Changes at the binding face of a nanobody against the ribosomal subunit interface protein

A valine in the middle of a strand is the landmark of this site: a greasy foothold, with arginines, a lysine and two glutamates around it. The target is the ribosomal subunit interface protein, and the binder is a nanobody. All structures and outcomes here are computed, and only experiments could confirm the binding effects.

Target sequence: MQIQLNKDSHIQIDDDIADRLESELASAVERFADRITRLEIHLSDENAGKFGTTDKRCLLEARIAGQQPIVVTHNAGSVKEAFDGAVHRLRSLLDSKLGRSTDHKGGPSIRHMGAEE
Starting nanobody: QVQLQESGGGLVQAGGSLRLSCAASGRTSRLVIIGWFRQAPGKEREFVATVNTVRGTTVYADFVKGRFTLSRDNAKNMVYLQMNSLKPEDTAVYYCGAGEEYYDPDDPGLYDYWGQGTQVTVSS

Computed backbone of the complex, before any changes:
């Protein structure tokens, strides 16, 4: 399971913080690690530091063997809060989709995934 | 806000082809999914095809069976649905949808933005 963190130029985190976020994500999805081939973290500053709004966004992409990826997002006032919210969403979706995928009727389009442009 | 505008619908004979276009405008940088749904008279809206704009992967409904091809032009924020070998059963209003997350690409609830639809009519 490979993990990559990307950030835009307005995000101010050092390598130690980046490593911690990667480790937290890996731990949060550990029970699905045999199903996940790659995780990507994308951090951005939507308002470039403007006051009075939520301005940090975290996007998480999970690439799952034999299935379509999962992409979730969360916006918050800080990088840590945006990351935590996105991780919570990802865990919830992984539990729903991978914890009971054999019982779920929503999958016909998933069975046709894998074609790339 | 994101706005979607469909075009390319019309009347065509069975066996013919049409190319639908969906133009996205506004704050399109957040979009990670763009796709097509259709609604025939007396039926519920159903999934046709969608693309993940992050990786460029596509998903098609089973009934498509290779007859439709979804493509996109990122520079123009355009998504196209090439529909070949059209059948009377393909008659419907076709809607372009787009969203900011990707996890259930065939669920219309995932899509935050919708166009007004374009009519496709296939005569026998």
């Amino acid at each position: 399971m490979q993990i990559q963190l990307n950030k835009d130029s307005h995000i101010q985190i050092d390598d130690d913080i980046a490593d911690r976020l990667e480790s937290e994500l890996a731990s949060a999805v550990e029970r699905f690690a045999d199903r996940i081939t790659r995780l990507e973290i994308h951090l951005s500053d939507e308002n470039a530091g403007k006051f009075g709004t939520t301005d940090k966004r975290c996007l998480l992409e999970a690439r799952i063997a034999g299935q379509q990826p999962i992409v979730v997002t969360h916006n918050a006032g800080s990088v840590k809060e945006a990351f935590d919210g996105a991780v919570h969403r990802l865990r919830s979706l992984l539990d729903s989709k991978l914890g009971r995928s054999t019982d779920h009727k929503g999958g016909p389009s998933i069975r046709h995934m894998g074609a790339e442009e | 806000q994101v706005q979607l505008q469909e075009s390319g619908g019309g009347l065509v004979q069975a066996g013919g082809s049409l190319r639908l276009s969906c133009a996205a405008s506004g704050r399109t940088s957040r979009l990670v999914i763009i796709g097509w749904f259709r609604q025939a008279p007396g039926k519920e809206r159903e999934f046709v095809a969608t693309v993940n704009t992050v990786r460029g992967t596509t998903v098609y409904a089973d009934f498509v069976k290779g007859r439709f091809t979804l493509s996109r032009d990122n520079a123009k924020n355009m998504v196209y649905l090439q529909m070949n070998s059209l059948k009377p059963e393909d008659t419907a209003v076709y809607y372009c949808g787009a969203g900011e997350e990707y996890y259930d690409p065939d669920d219309p609830g995932l899509y935050d933005y919708w166009g007004q639809g374009t009519q496709v009519t296939v005569s026998s």

Residues are numbered sequentially along each chain. The valine is the target's Val71. In the starting model, the binder's Val32 (CDR1) and Tyr102 (CDR3) both rested against it. Around them, the binder's Arg30 paired with the target's Glu46, Arg55 (CDR2) lay over Glu61 and Arg63, and Glu101 paired with Arg89. Tyr103 covered Ile70 and Leu93, while Asp104 paired with Lys97. Each variant below is compared with the parent, the best design at that point.

1. Next to the parent, the Glu101 to Thr variant was predicted to bind the target far worse. In CDR3, Glu101 had lain against the target's Val72, hydrogen-bonded to the backbone of Thr73 and formed a salt bridge with Arg89. The variant gave no trustworthy pose, so its new contacts cannot be read. Threonine is shorter and uncharged, which probably cost the link to Arg89. The parent was kept.

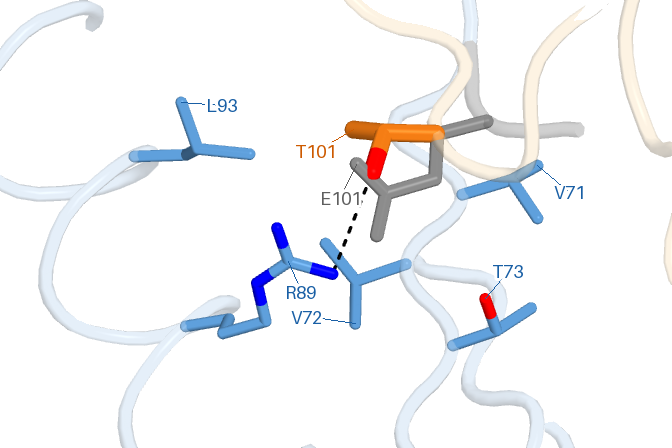
Close-up of Glu101 to Thr, with the old side chain in gray, the new one in orange and target residues Val71, Val72, Thr73, Arg89 and Leu93 in blue. Dashes in these pictures mark polar contacts in a single prediction; the discussion ignores those that don't recur across predictions.

2. In our computational screen, Thr58 to Pro was predicted to strengthen binding. Residue 58, in CDR2, had no steady contact with the target before or after the swap. The pose shifted, and Arg55 lost its packing against the target's Glu61, as did Tyr103 against Ile70. The contacts therefore do not explain the gain. Pro58 was carried into the new parent.

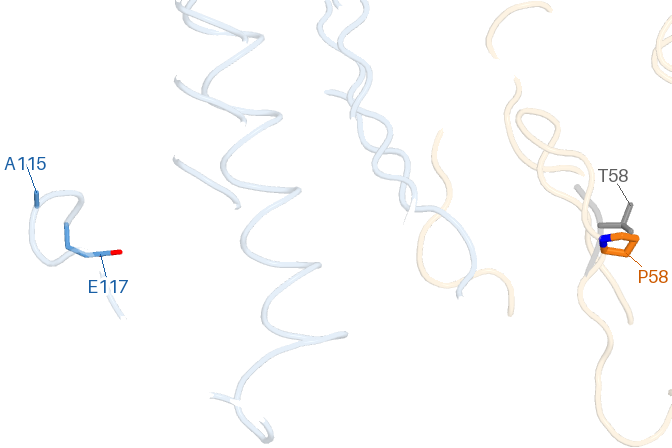
Close-up of Thr58 to Pro, with target residues Ala115 and Glu117.

3. The model suggested that Tyr102 to Val left affinity for the target far lower than before. In the parent, Tyr102 hydrogen-bonded to the target's Gln68, lay over Gln68, Pro69 and Val71, and shared a backbone-to-backbone hydrogen bond with Val71. No reliable pose emerged for the variant. Valine has neither the aromatic ring nor the hydroxyl, a likely reason for the loss. The parent stayed in place.

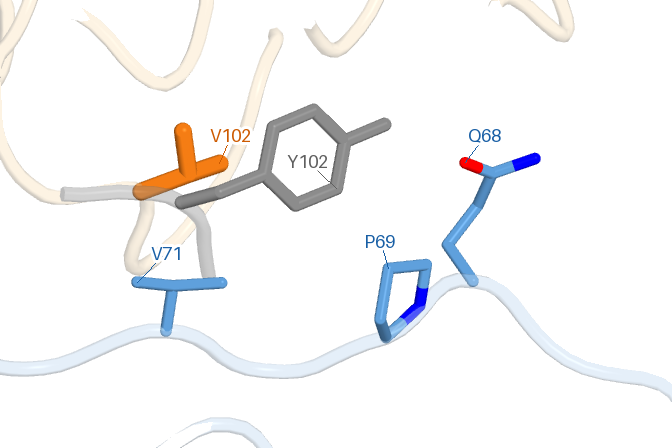
Close-up of Tyr102 to Val, the variant laid onto the earlier design's pose, with target residues Gln68, Pro69 and Val71.

4. So, the Ser29 to Trp variant versus the parent: the variant was predicted to bind weaker. Ser29, in CDR1, had no steady target contact. Trp29 only grazed the target's Glu46, and the pose shifted. A large aromatic side chain with so little to rest on probably gained too little to pay for that shift. The swap was not carried forward.

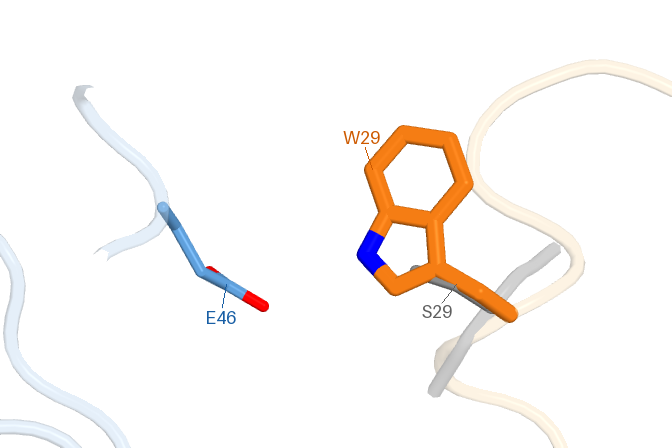
Close-up of Ser29 to Trp, the old binder laid onto the new pose, with target residue Glu46.

5. The short version for Ser29 to Trp, Gly56 to Asp and Glu101 to Gln together: likely better binding. Trp29 now lay against the target's Glu46 and hydrogen-bonded to it, while Asp56 in CDR2, like Gly56 before it, made no steady contact. Gln101 gave up the salt bridge with Arg89 but still rested on Arg89 and Val72, and kept its hydrogen bonds to Thr73. Elsewhere, the backbones of Arg30 and Glu100 gained hydrogen bonds to Arg57 and Thr73, and Val54 reached Val71; Val59 and Tyr102 lost packing on Gln68. Glutamine is uncharged but long and polar, which may be why the Thr73 bonds survived. The gain belongs to the trio, not to any one swap, and all three joined the parent.

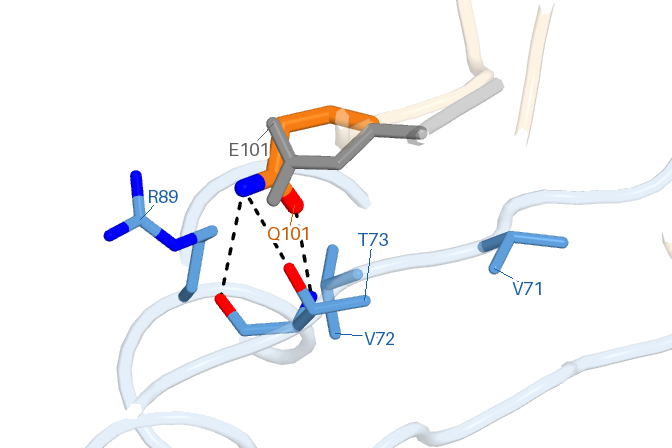
Close-up of Glu101 to Gln, with target residues Val71, Val72, Thr73 and Arg89.

6. Next to the parent, the variant with Arg30 to Tyr, Tyr102 to Phe and Tyr103 to Val was predicted to bind the target far worse. Arg30 had paired with the target's Glu46 and lain against Arg57, despite the like charge there. Tyr102 had bonded to Gln68, and Tyr103 had covered Ile70 and Leu93. The model found no dependable pose. Together the swaps removed a positive charge, a hydroxyl and a ring, and the blame cannot be divided. The parent was unchanged.

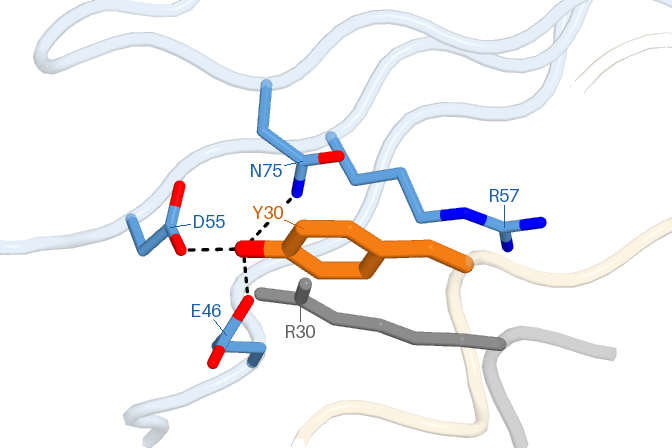
Close-up of Arg30 to Tyr, with target residues Glu46, Asp55, Arg57 and Asn75.

7. In our computational screen, the combination of Arg27 to Leu, Arg30 to Leu and Tyr102 to Trp was predicted to weaken binding greatly. Arg27, in CDR1, had only brushed the target's Glu46, whereas Arg30 held it by a salt bridge. The variant's pose could not be trusted. Leucine cannot pair with an acid, so lost charge may have contributed, but three swaps came at once. The parent carried on.

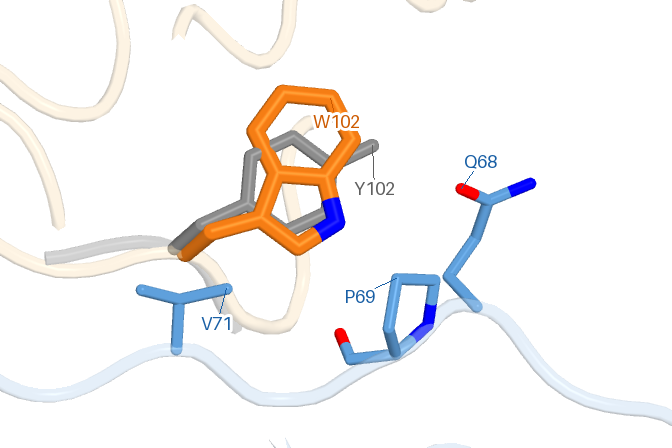
Close-up of Tyr102 to Trp, with target residues Gln68, Pro69 and Val71.

8. The model suggested that Arg30 to Glu left affinity for the target far lower than before. Glu30 formed a new salt bridge with the target's Arg57 and a hydrogen bond to Asn75, and its backbone bond to Arg57 remained. Against that, the attraction to Glu46 became a clash of like charges, and Gln101 lost its packing on Arg89. That repulsion is a plausible cause, though the new contacts make so large a drop hard to explain fully. Arg30 stayed.

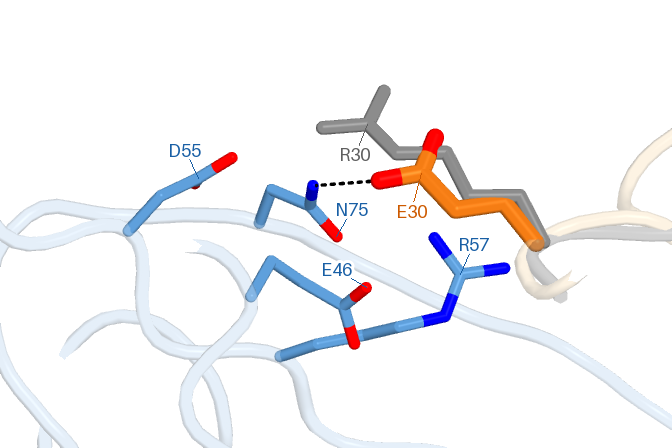
Close-up of Arg30 to Glu, with target residues Glu46, Asp55, Arg57 and Asn75.

9. So, the Tyr102 to Trp variant versus the parent: the variant was predicted to bind weaker. Trp102 still covered the target's Pro69 and Val71 and kept the backbone pairing with Val71. Missing were the hydrogen bond to Gln68 and, nearby, the packing of Trp29 on Glu46. A larger ring without the tyrosine hydroxyl apparently did not make up for that polar contact. Tyr102 stayed.

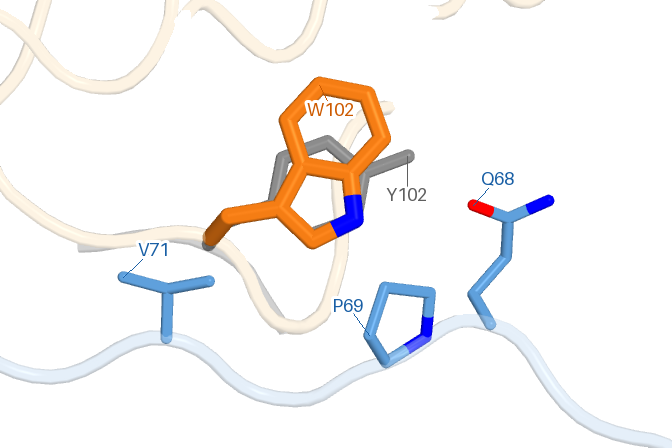
Close-up of Tyr102 to Trp, with target residues Gln68, Pro69 and Val71.

10. The short version for Tyr103 to Phe: likely worse binding. Phe103 rested on the target's Ile70 and Leu93 just as Tyr103 had, but the hydrogen bond from the binder's backbone to Lys97 was gone. The swap removed only a side-chain hydroxyl, so the contacts show what was lost without showing why. Tyr103 stayed.

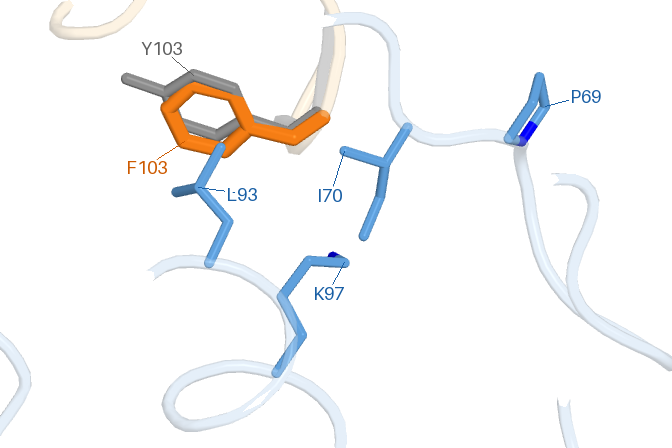
Close-up of Tyr103 to Phe, with target residues Pro69, Ile70, Leu93 and Lys97.

11. Next to the parent, the Tyr102 to Thr variant was predicted to bind the target far worse. Tyr102 had combined a bond to the target's Gln68 with cover over Pro69 and Val71. Threonine keeps a hydroxyl but is much smaller and has no ring, so lost aromatic cover is the likely problem. No credible pose was available to check this. The parent was retained.

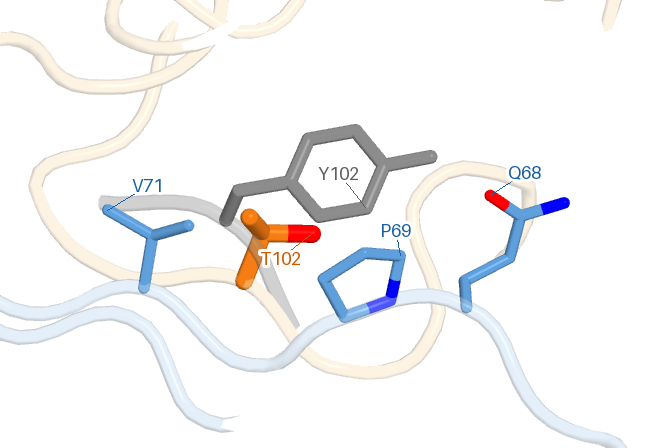
Close-up of Tyr102 to Thr, with target residues Gln68, Pro69 and Val71.

12. In our computational screen, Gln101 to Leu, Tyr102 to Asn and Asp104 to Ala together were predicted to weaken binding greatly. The parent had used Gln101 to bond with the target's Thr73, Tyr102 to cover Pro69 and Val71, and Asp104 to pair with Lys97. Leucine and alanine can do neither polar job, and asparagine has no ring. With the pose unresolved, the separate costs cannot be told apart. None of the swaps was kept.

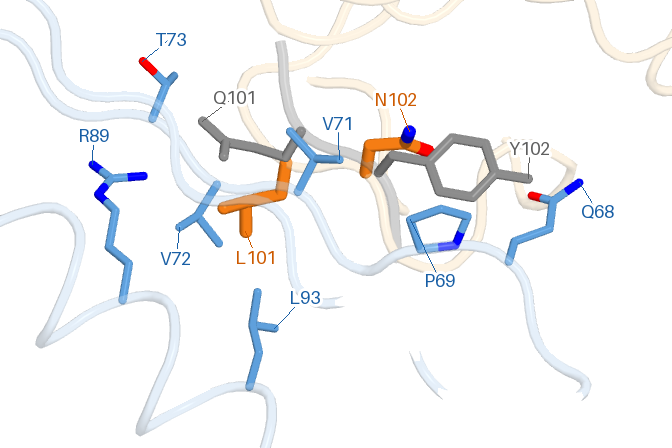
Close-up of Gln101 to Leu and Tyr102 to Asn, with target residues Gln68, Pro69, Val71, Val72, Thr73, Arg89 and Leu93.

13. The model suggested that Arg30 to Tyr, Val32 to Leu and Arg55 to Ala together left affinity for the target far lower than before. Arg30 and Arg55 had formed salt bridges with the target's Glu46 and Glu61, and Val32 had rested on Val71. Two positive charges facing acids disappeared, a reasonable suspect, but the prediction settled on no clear pose and the swaps were not separated. The parent stood.

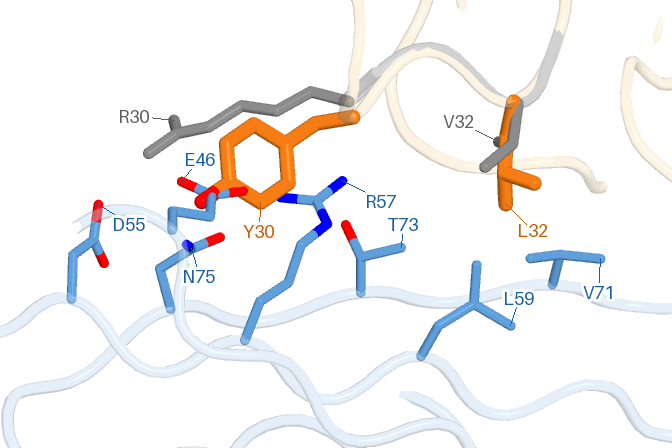
Close-up of Arg30 to Tyr and Val32 to Leu, the variant laid onto the earlier design's pose, with target residues Glu46, Asp55, Arg57, Leu59, Val71, Thr73 and Asn75.

14. So, the Tyr103 to Trp variant versus the parent: the variant was predicted to bind far weaker. Trp103 still covered the target's Ile70 and Leu93 and added packing on Lys97, but the backbone hydrogen bond to Lys97 vanished. So did Glu100's salt bridge with Arg57 and Gln101's packing on Arg89. The bulkier side chain may have disturbed its CDR3 neighbors. Tyr103 stayed.

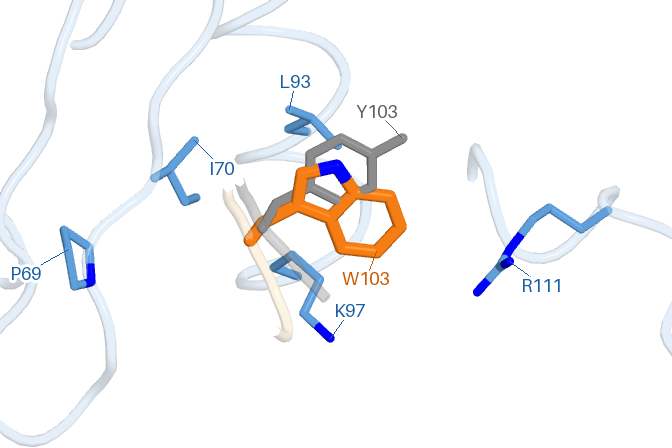
Close-up of Tyr103 to Trp, with target residues Pro69, Ile70, Leu93, Lys97 and Arg111.

15. The short version for Val54 to Tyr, Tyr102 to Phe and Tyr103 to Trp together: likely much worse binding. Tyr54 left the target's Val71 for Glu40, His42 and Glu61. Phe102 kept its packing and backbone pairing but lost the bond to Gln68, and Trp103 lost the backbone bond to Lys97. Arg55 also came away from Arg63. The new polar contacts evidently did not compensate, though no single swap can be blamed. The parent was kept.

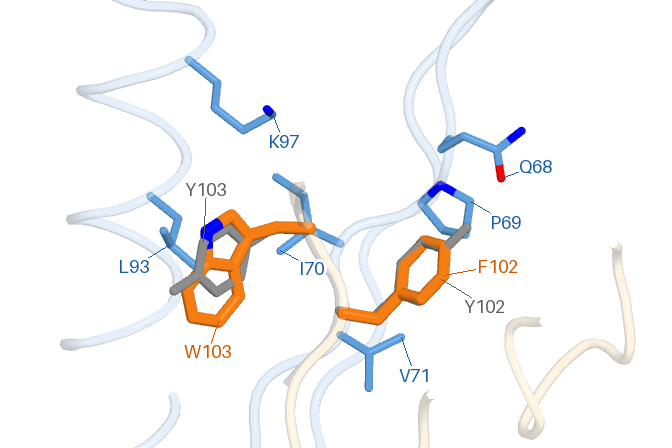
Close-up of Tyr102 to Phe and Tyr103 to Trp, with target residues Gln68, Pro69, Ile70, Val71, Leu93 and Lys97.

16. Next to the parent, the Tyr103 to Asn variant was predicted to bind the target far worse. Tyr103 had lain over the target's Ile70 and Leu93. Asparagine is small, polar and without a ring, a poor match for that greasy pair. The model offered no firm pose to show what replaced the contact. Tyr103 remained.

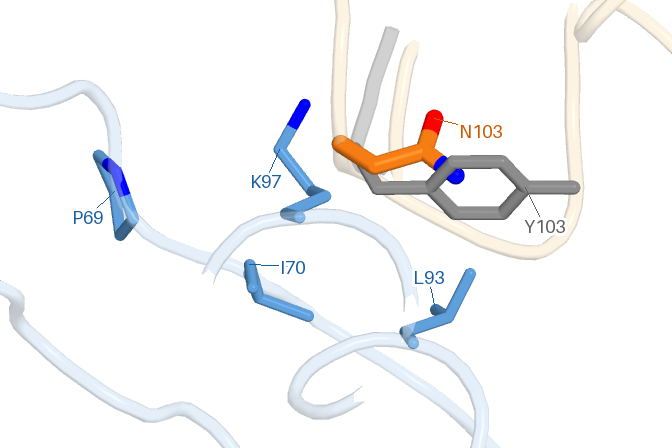
Close-up of Tyr103 to Asn, with target residues Pro69, Ile70, Leu93 and Lys97.

17. In our computational screen, Arg30 to Lys, Arg55 to Lys and Asp104 to Glu together were predicted to weaken binding greatly. Every charge was preserved at positions that had paired with the target's Glu46, Glu61 and Lys97. Charge alone was therefore probably not enough, and side-chain size or shape may matter too. Without a usable pose, the loss cannot be pinned to one position. The parent was not replaced.

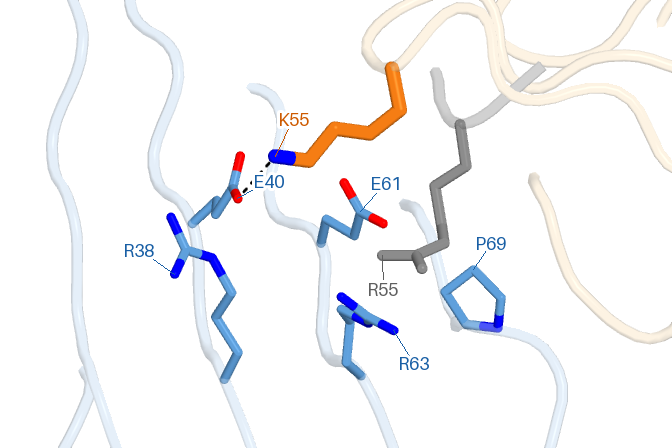
Close-up of Arg55 to Lys, with target residues Arg38, Glu40, Glu61, Arg63 and Pro69.

The best design overall was the fifth variant, carrying Trp29, Asp56, Pro58 and Gln101. It was predicted to bind far better than the starting nanobody.

Final nanobody: QVQLQESGGGLVQAGGSLRLSCAASGRTWRLVIIGWFRQAPGKEREFVATVNTVRDTPVYADFVKGRFTLSRDNAKNMVYLQMNSLKPEDTAVYYCGAGEQYYDPDDPGLYDYWGQGTQVTVSS

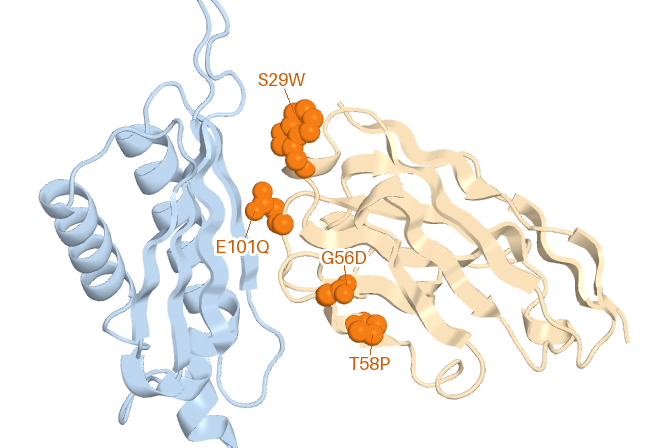
The whole final complex, with the target in pale blue, the binder in pale orange and the side chains that differ from the start as orange spheres.

What this target wants from a binder, as far as the predictions go, is a pair of tyrosines at the center. They favor Tyr102, whose ring covers Pro69 and Val71 while it bonds to Gln68; small replacements did badly, and tryptophan fell short too. They also favor Tyr103 over Ile70 and Leu93, since phenylalanine, tryptophan and asparagine each lost ground there.

At position 101, a long polar side chain that reaches Thr73 looks suitable. Glutamine worked in company without a charge, while threonine failed alone. At position 30, arginine facing Glu46 is favored, and a negative charge is best avoided. Arg55 facing Glu61 and Asp104 facing Lys97 also look worth keeping, as do Val32 and Val54 against Val71, but these four were altered only in groups, so the evidence is weaker.

Trp29 deserves care: it was unfavorable alone and useful only alongside Asp56 and Gln101. Pro58 helped without touching the target, a reminder that contacts do not account for every predicted gain.